Redesigning a nanobody against a bacterial phosphatase

The target was a bacterial phosphatase, possibly just one domain of it: MIIKRKNVLDADPIPVDKALQLIDLLDEHQIHGLMYVDDAMLYERPTGHVVRTSRWAQTLPPEQRPTFTQVSSLAQAARGVNAVWEVCAYR

The starting nanobody, numbered sequentially along its chain, was: EVQLQASGGGLVQAGGSLRLSCAASRSISGFWFNGWYRQAPGKQRELVASIRRSGRTKYPDSVKGRFAISRDNAENTVYLQMNSLKPEDTAVYYCNTVSFRFGSFWGQGTQVTVSS

Predicted structure:
């Protein structure tokens, strides 16, 4: 199951409090998430989807690649950023 | 599937300006990367401007201060404003967009010719 949140103005970030609510919901259901901030993709565990997305990103020219950064907590990371652009969930 | 249509190229005198447009067949507001590349005969394709979903832009030194990339999400269009054009800017210009959902897409080139 893929869960994505986009609004009509995708140039606008997701409010951090909304991102935290989504992260809490994922934690509640033990679903691993991927969180997109600035030019980085943050993850807690290297699930198969994280590996596949990272492998696909390596096929891009270097200037197009995101940084993949493992964090201990997406919720903690979200509190430290100005904007969250996307929260994705994969089973 | 995303189709990109690049336009706005042409012949211009050195010192002049052109604005290139890259119109997408669908919304690009969620797209991770948008960029303009150019390729002159016998040379490798090079990035000349990029804009990330966050709005952060990057330019190589050869065009910095002269070129400006922008994005109009309402029009699904990415622009390249090229000022103070030089004969060395003569090339075919290509736009590119990348989405983790849809993949990477390239437009057809548009020729820019800068005469002395």
């Amino acid at each position: 199951m893929i869960i994505k949140r986009k609004n009509v103005l995708d140039a606008d970030p997701i409010p951090v409090d909304k991102a935290l609510q989504l992260i809490d919901l994922l934690d509640e259901h033990q679903i691993h998430g991927l969180m997109y901030v600035d030019d980085a993709m943050l993850y807690e565990r290297p699930t198969g989807h994280v590996v596949r997305t990272s492998r696909w990103a390596q096929t891009l020219p270097p200037e197009q690649r995101p940084t993949f950064t493992q964090v201990s907590s997406l919720a903690q990371a979200a509190r430290g950023v100005n904007a969250v652009w996307e929260v994705c969930a994969y089973r | 599937e995303v189709q990109l249509q690049a336009s706005g190229g042409g012949l211009v005198q050195a010192g002049g300006s052109l604005r290139l447009s890259c119109a997408a067949s669908r919304s690009i507001s969620g797209f991770w990367f948008n960029g303009w590349y150019r390729q002159a005969p016998g040379k490798q394709r090079e990035l000349v401007a990029s804009i990330r979903r966050s709005g952060r832009t990057k330019y190589p030194d050869s065009v910095k201060g002269r070129f400006a990339i922008s994005r109009d999400n309402a029009e699904n269009t990415v622009y390249l404003q090229m000022n103070s054009l030089k004969p060395e800017d003569t090339a075919v210009y290509y736009c590119n967009t990348v989405s983790f959902r849809f993949g990477s897409f390239w437009g057809q080139g548009t020729q820019v010719t800068v005469s002395s």

All structures and changes in binding described here came from a computational model judging predicted interfaces, and none was measured.

We began in the binder's CDR2 with S54->E, a variant predicted to be on a par with the starting design. The serine had only grazed the target's D38 and D39, and the longer glutamate rested against D38. That added contact, but an acid beside two other acids probably had little to gain. The starting design remained the current lead.

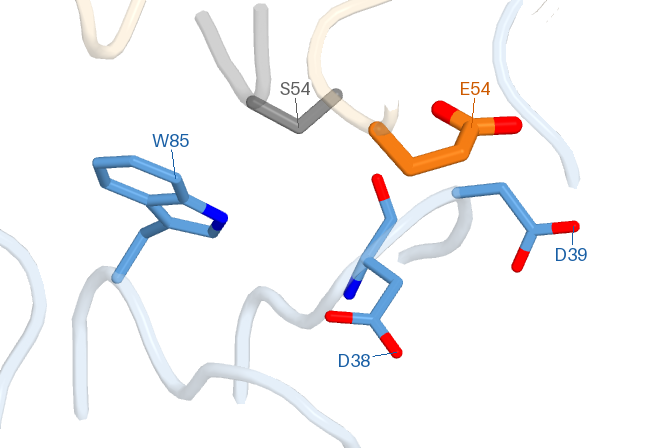
S54->E near the target's D38, D39 and W85, with the old side chain in gray, the new one in orange and target residues in blue. Dashes in these pictures mark polar contacts in a single prediction; the text goes by what most predictions agree on, which may be fewer bonds.

The next step was V98->M in CDR3, which, from what the model said, likely diminished binding. The valine had sat against the target's L60, and with methionine the complex could not be modelled reliably. Perhaps a long, flexible chain fitted this hydrophobic spot less well than a compact one. The valine stayed.

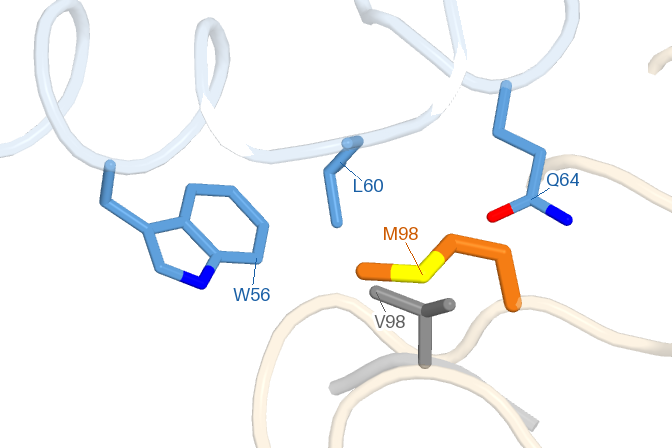
V98->M with the target's W56, L60 and Q64.

With S29->N in CDR1, the complex was likely no different in tightness from that of the current lead. The serine had brushed the target's A11, and the asparagine made a hydrogen bond to that residue's backbone as the binder shifted. A new hydrogen bond can replace one to water for little net profit, which may have happened here. The change was not kept.

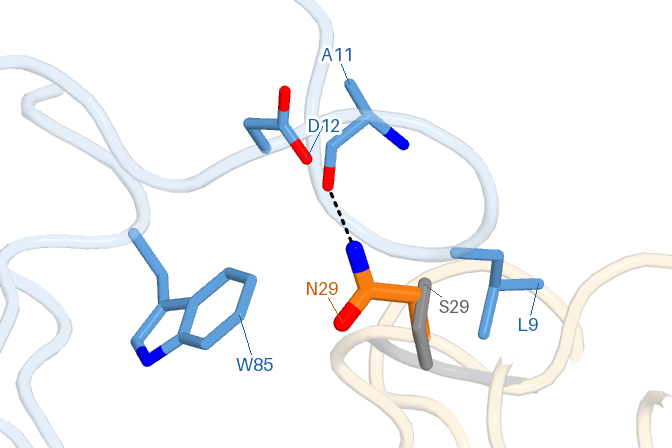
S29->N by the target's L9, A11, D12 and W85, with the old binder laid onto the new pose.

Also in CDR1, F33->Y left predicted affinity about where it was. Both rings lay against the target's E63 and Q64, and the added hydroxyl found no hydrogen bond there. Elsewhere, the binder's S54 gained contact with the target's D38, while its V98 lost the target's L60. We stayed with phenylalanine.

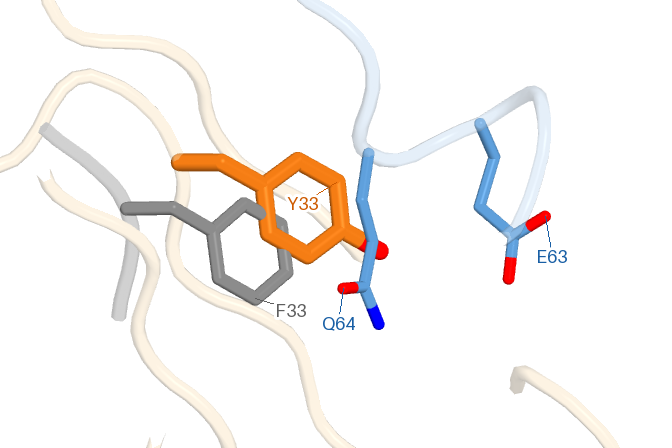
F33->Y with the target's E63 and Q64.

Then came G30->S in CDR1, and by the model's account it likely enhanced binding. The glycine had made no lasting contact, and the serine only skimmed the target's V8. But the binder repositioned, and its S29, R52 and R101 formed hydrogen bonds to the target backbone at D10, R65 and R5, respectively, although some aromatic packing was lost. Glycine leaves a backbone very flexible, so the benefit may have come from steadying the loop. This variant became the current lead.

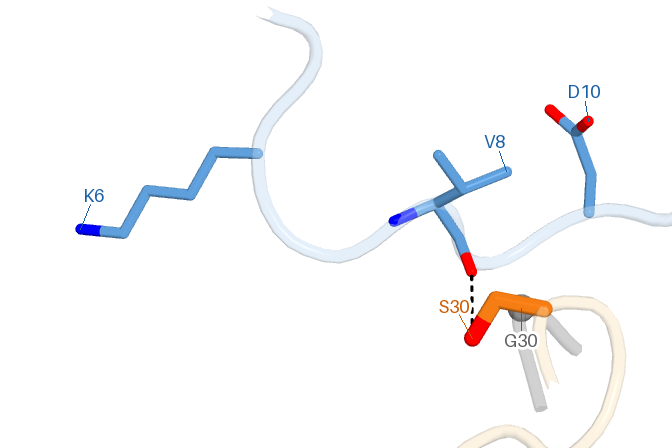
G30->S near the target's K6, V8 and D10.

The complex bearing W32->F, again in CDR1, was likely tighter than with the current lead. The tryptophan had touched the target's Y36, W56, L60 and P66 and made a hydrogen bond to the Q64 backbone. Phenylalanine kept only W56 and P66 of these and added D39. As the pose moved, the binder's R52 formed a salt bridge to the target's D39, and its R53 bonded to the target's D38 backbone. The smaller ring may have let CDR2 settle against these acidic residues. We carried F32 forward.

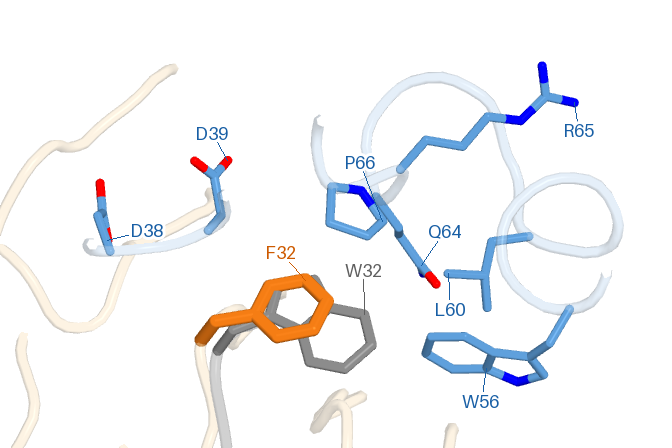
W32->F among the target's D38, D39, W56, L60, Q64, R65 and P66.

In CDR3, S99->Y brought a loss of predicted affinity. Like the serine, the tyrosine hardly reached the target's W56, so its bulk bought no direct packing. Instead the binder shifted, its R52 lost the salt bridge to the target's D39, and its R53 moved from the target's D38 to Y36. The cost seemed to be indirect, and the serine was retained.

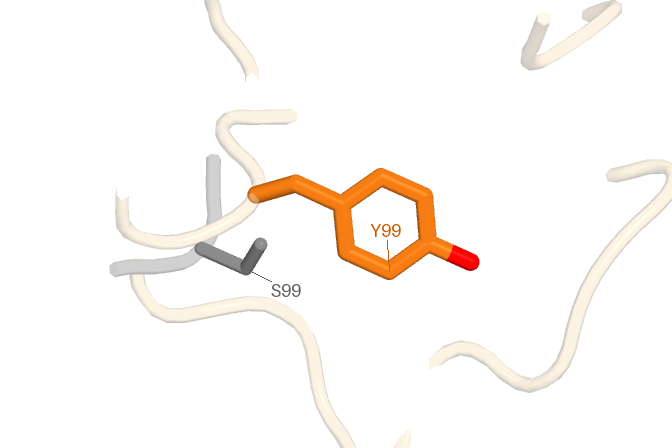
S99->Y, with no target residue close enough to be drawn.

According to the model, R53->W in CDR2 likely weakened binding. The arginine had lain against the target's D38 and W85 and made a hydrogen bond to the D38 backbone. Tryptophan kept that packing and added the target's Y36, but lost the hydrogen bond along with the positive charge. Beside an acidic loop, those were plausibly worth more than extra aromatic surface. The arginine stayed.

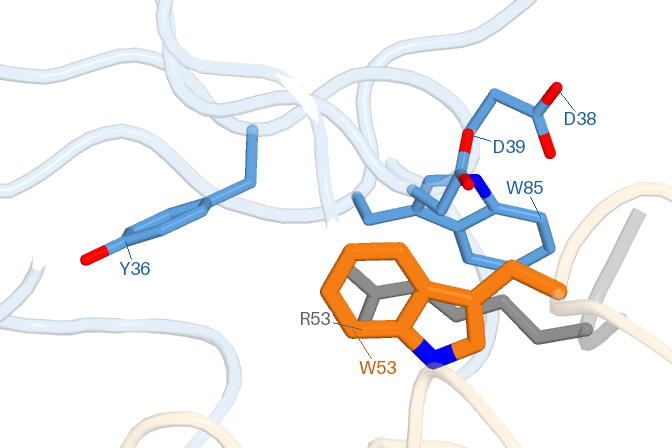
R53->W with the target's Y36, D38, D39 and W85.

With N34->P, at the end of CDR1, the complex was predicted to be far looser than with the current lead. The asparagine had no consistent contact with the target, yet the proline variant gave no dependable pose. Proline restricts the backbone and removes its amide hydrogen, so it may have disturbed the structure supporting the binder's F32 and F33. The change was dropped.

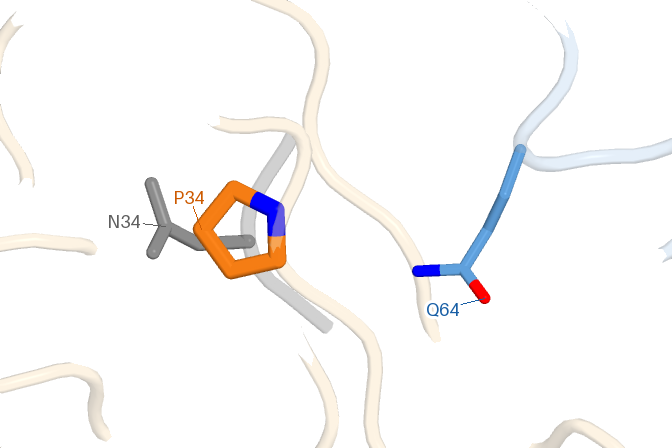
N34->P near the target's Q64.

Next door, F33->I caused a large loss of predicted affinity. Isoleucine still touched the target's Q64, as phenylalanine had, and the only contact lost was the packing of the binder's framework Y37 on the target's E63. That hardly explained so large a drop, though a side chain branched close to the backbone may have fitted poorly. The current lead stood.

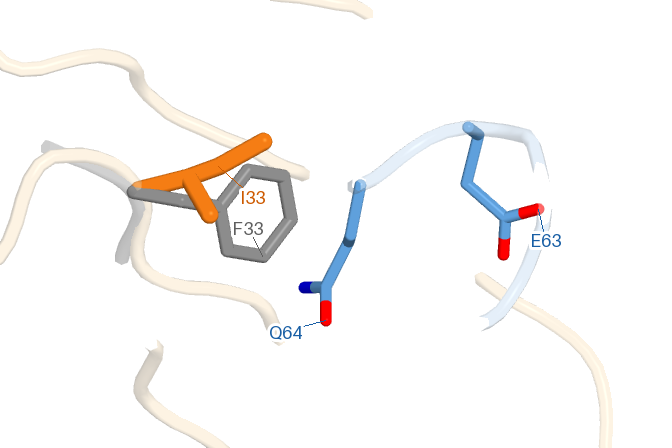
F33->I with the target's E63 and Q64.

We returned to CDR1 position 29 with S29->P, which the model indicated likely strengthened binding. In the current lead, the serine had rested on the target's A11 and bonded to its backbone, whereas proline made no steady contact. The pose changed: the binder's S30 formed a hydrogen bond to the target's E86, and its F32 reached the target's Y36 and L60, while its R52 lost the salt bridge. Proline may have held the loop in a useful shape. This became the current lead.

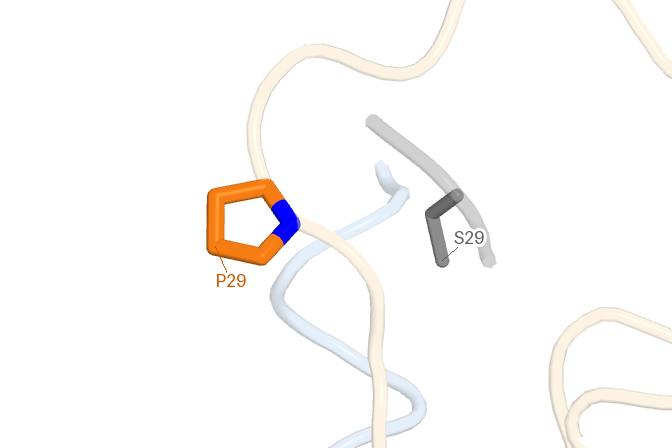
S29->P, with the old binder laid onto the new pose and no target residue close enough to be drawn.

The following step combined S27->Y and S30->L in CDR1, and the resulting complex was likely tighter than with the current lead. Where S27 had no regular partner, tyrosine lay against the target's D10 and A11. Leucine gave up the serine's hydrogen bond to the target's E86 but packed against both E86 and Y36. The binder shifted, and its R52 regained the salt bridge to the target's D39. Both larger side chains covered more target surface, but the credit could not be divided between them. We carried both forward.

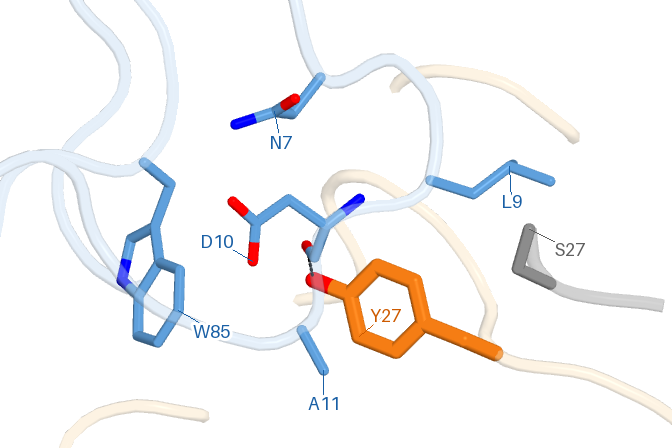
S27->Y near the target's N7, L9, D10, A11 and W85.

The CDR1 variant P29->L showed a loss of predicted affinity. The proline had just grazed the target's V8, while leucine packed on the target's W85. However, the binder's neighboring L30 lost its contact with the target's Y36. This fitted the idea that position 29 mattered more for loop shape than for direct contact, and we kept the proline.

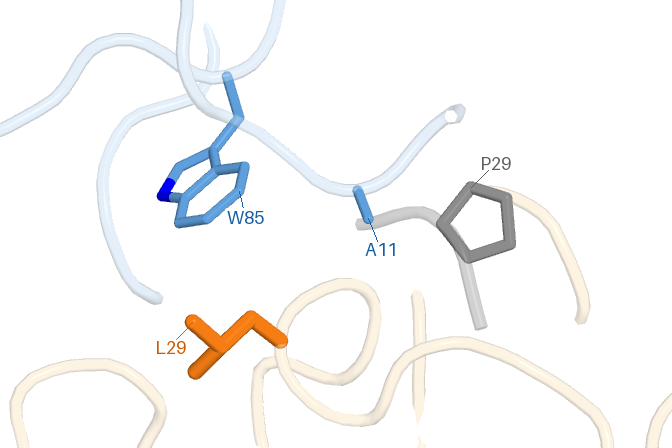
P29->L by the target's A11 and W85, with the old binder laid onto the new pose.

From what the model said, F33->S in CDR1 likely had little effect on binding. The ring had covered the target's E63 and Q64; serine kept contact with Q64 and added a hydrogen bond to it. The binder's Y37 and R52 lost their hydrogen bonds to the target's E63, while its K58 came to rest against that residue. So a ring was apparently not essential, and isoleucine's trouble was more likely its shape than a lack of aromaticity. The current lead kept F33.

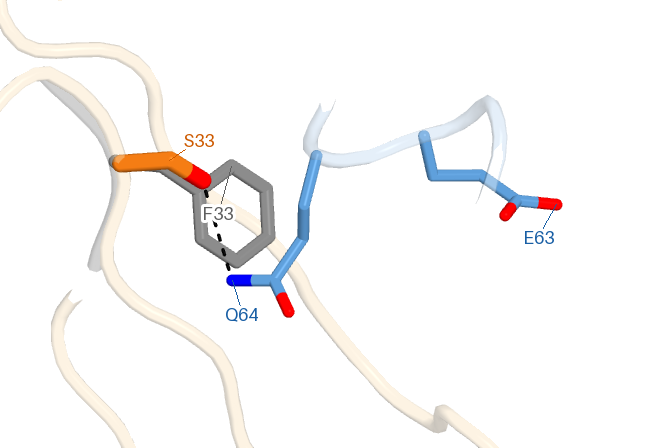
F33->S with the target's E63 and Q64.

The complex bearing R26->H, near the start of CDR1, was likely about as tight as with the current lead. The arginine had only brushed the target's L9, and histidine made no lasting contact. There seemed to be little to lose at this edge of the interface, and the current lead was unchanged.

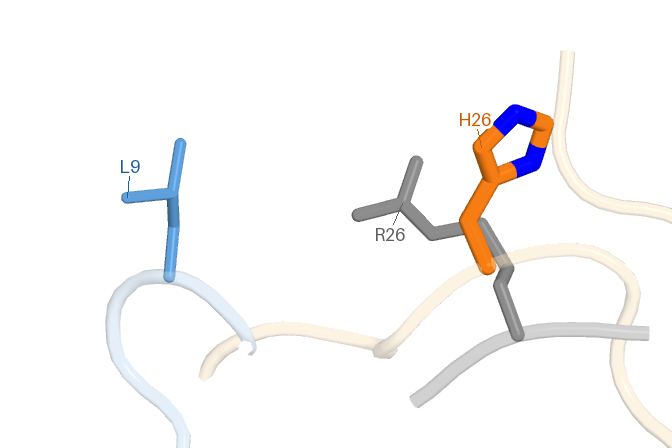
R26->H near the target's L9.

Pairing R26->N in CDR1 with G103->Y in CDR3 also gave parity in predicted affinity. Asparagine lost the arginine's faint contact with the target's L9. Tyrosine packed against the target's W56, which the glycine had scarcely reached, and the pose shifted. The new aromatic contact brought no evident gain, although effects of the two changes could have cancelled. Neither was kept.

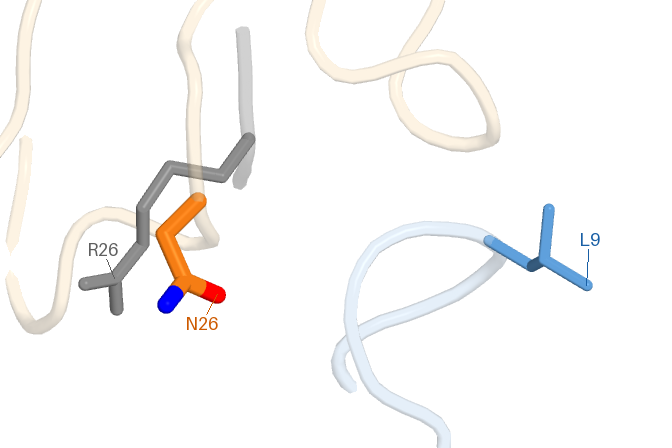
R26->N near the target's L9.

In the model's view, S99->L in CDR3 likely diminished binding a great deal. Leucine, like serine, made only glancing contact with the target's W56. Elsewhere, the binder's Y27 lost the target's A11, and its R52 lost the salt bridge to the target's D39, which its S54 now hydrogen-bonded instead. Both larger residues tried at position 99 had thus cost that salt bridge without adding direct packing, suggesting that the loop needed something small here. The serine stayed.

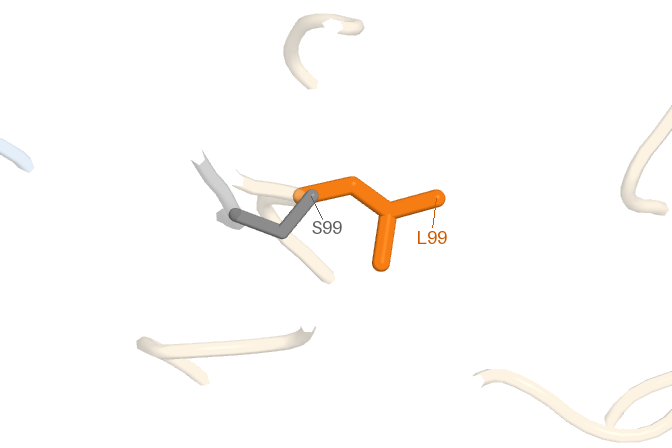
S99->L, with no target residue close enough to be drawn.

With L30->R in CDR1, the complex was likely looser than with the current lead. Arginine kept the leucine's packing on the target's Y36 and E86, and added a salt bridge to E86 and a hydrogen bond to the target's Y90. But the binder's R101 lost its own salt bridge to E86. The new arginine seemed to displace an existing partner, while bringing a charge to a spot that leucine had filled well. We kept the leucine.

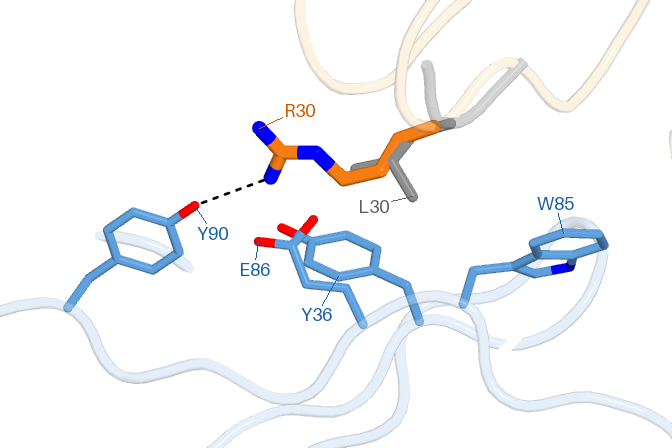
L30->R with the target's Y36, W85, E86 and Y90.

The best design overall was therefore the one carrying S27->Y, S29->P, G30->L and W32->F, all in CDR1. It was predicted to bind far better than the starting nanobody, with a confidently modelled interface.

Its sequence was: EVQLQASGGGLVQAGGSLRLSCAASRYIPLFFFNGWYRQAPGKQRELVASIRRSGRTKYPDSVKGRFAISRDNAENTVYLQMNSLKPEDTAVYYCNTVSFRFGSFWGQGTQVTVSS

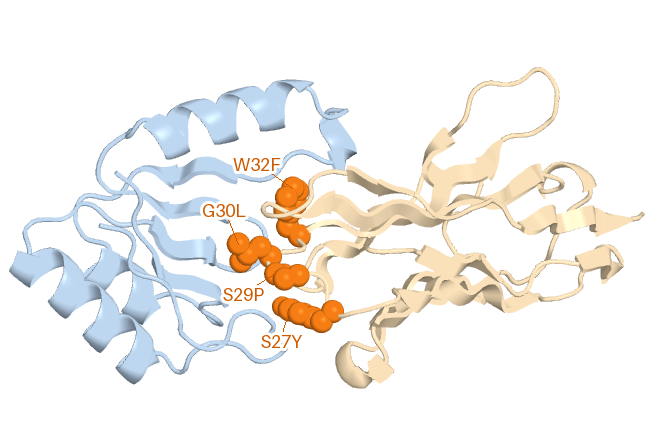
The whole final complex, with the target in pale blue, the binder in pale orange and the side chains that differ from the start as orange spheres.

So what did this target want from a binder? The predictions favored a core of aromatic and compact hydrophobic side chains. The binder's F100 lay against the target's Y36, A40, M41, T53, P66 and F68. Its F32, preferred to tryptophan, met the target's D39, W56 and P66, and its V98 met the target's W56, L60 and Q64. In CDR1, the predictions favored proline at 29, probably for shape, and the pairing of Y27 on the target's D10 and A11 with L30 on the target's Y36 and E86.

Around that core, the modelled interface matched the target's acids with arginines: R52 with D39, R53 with D38 and R101 with E86. The binder's Y37 made hydrogen bonds to the target's E63 and Q64, and its N96 to Q64. Of these positions and F100, only 53 was varied, so the case for the others rested on contacts alone. Position 33, over the same E63 and Q64, accepted phenylalanine, tyrosine or serine, and position 26 appeared tolerant.

The predictions argued against bulk at 99, proline at 34, isoleucine at 33, methionine at 98, tryptophan at 53, leucine in place of P29, and an arginine at 30 competing for the target's E86. An added contact was often not enough, and the predictions seemed to favor side chains that also let the binder's loops sit well against the target.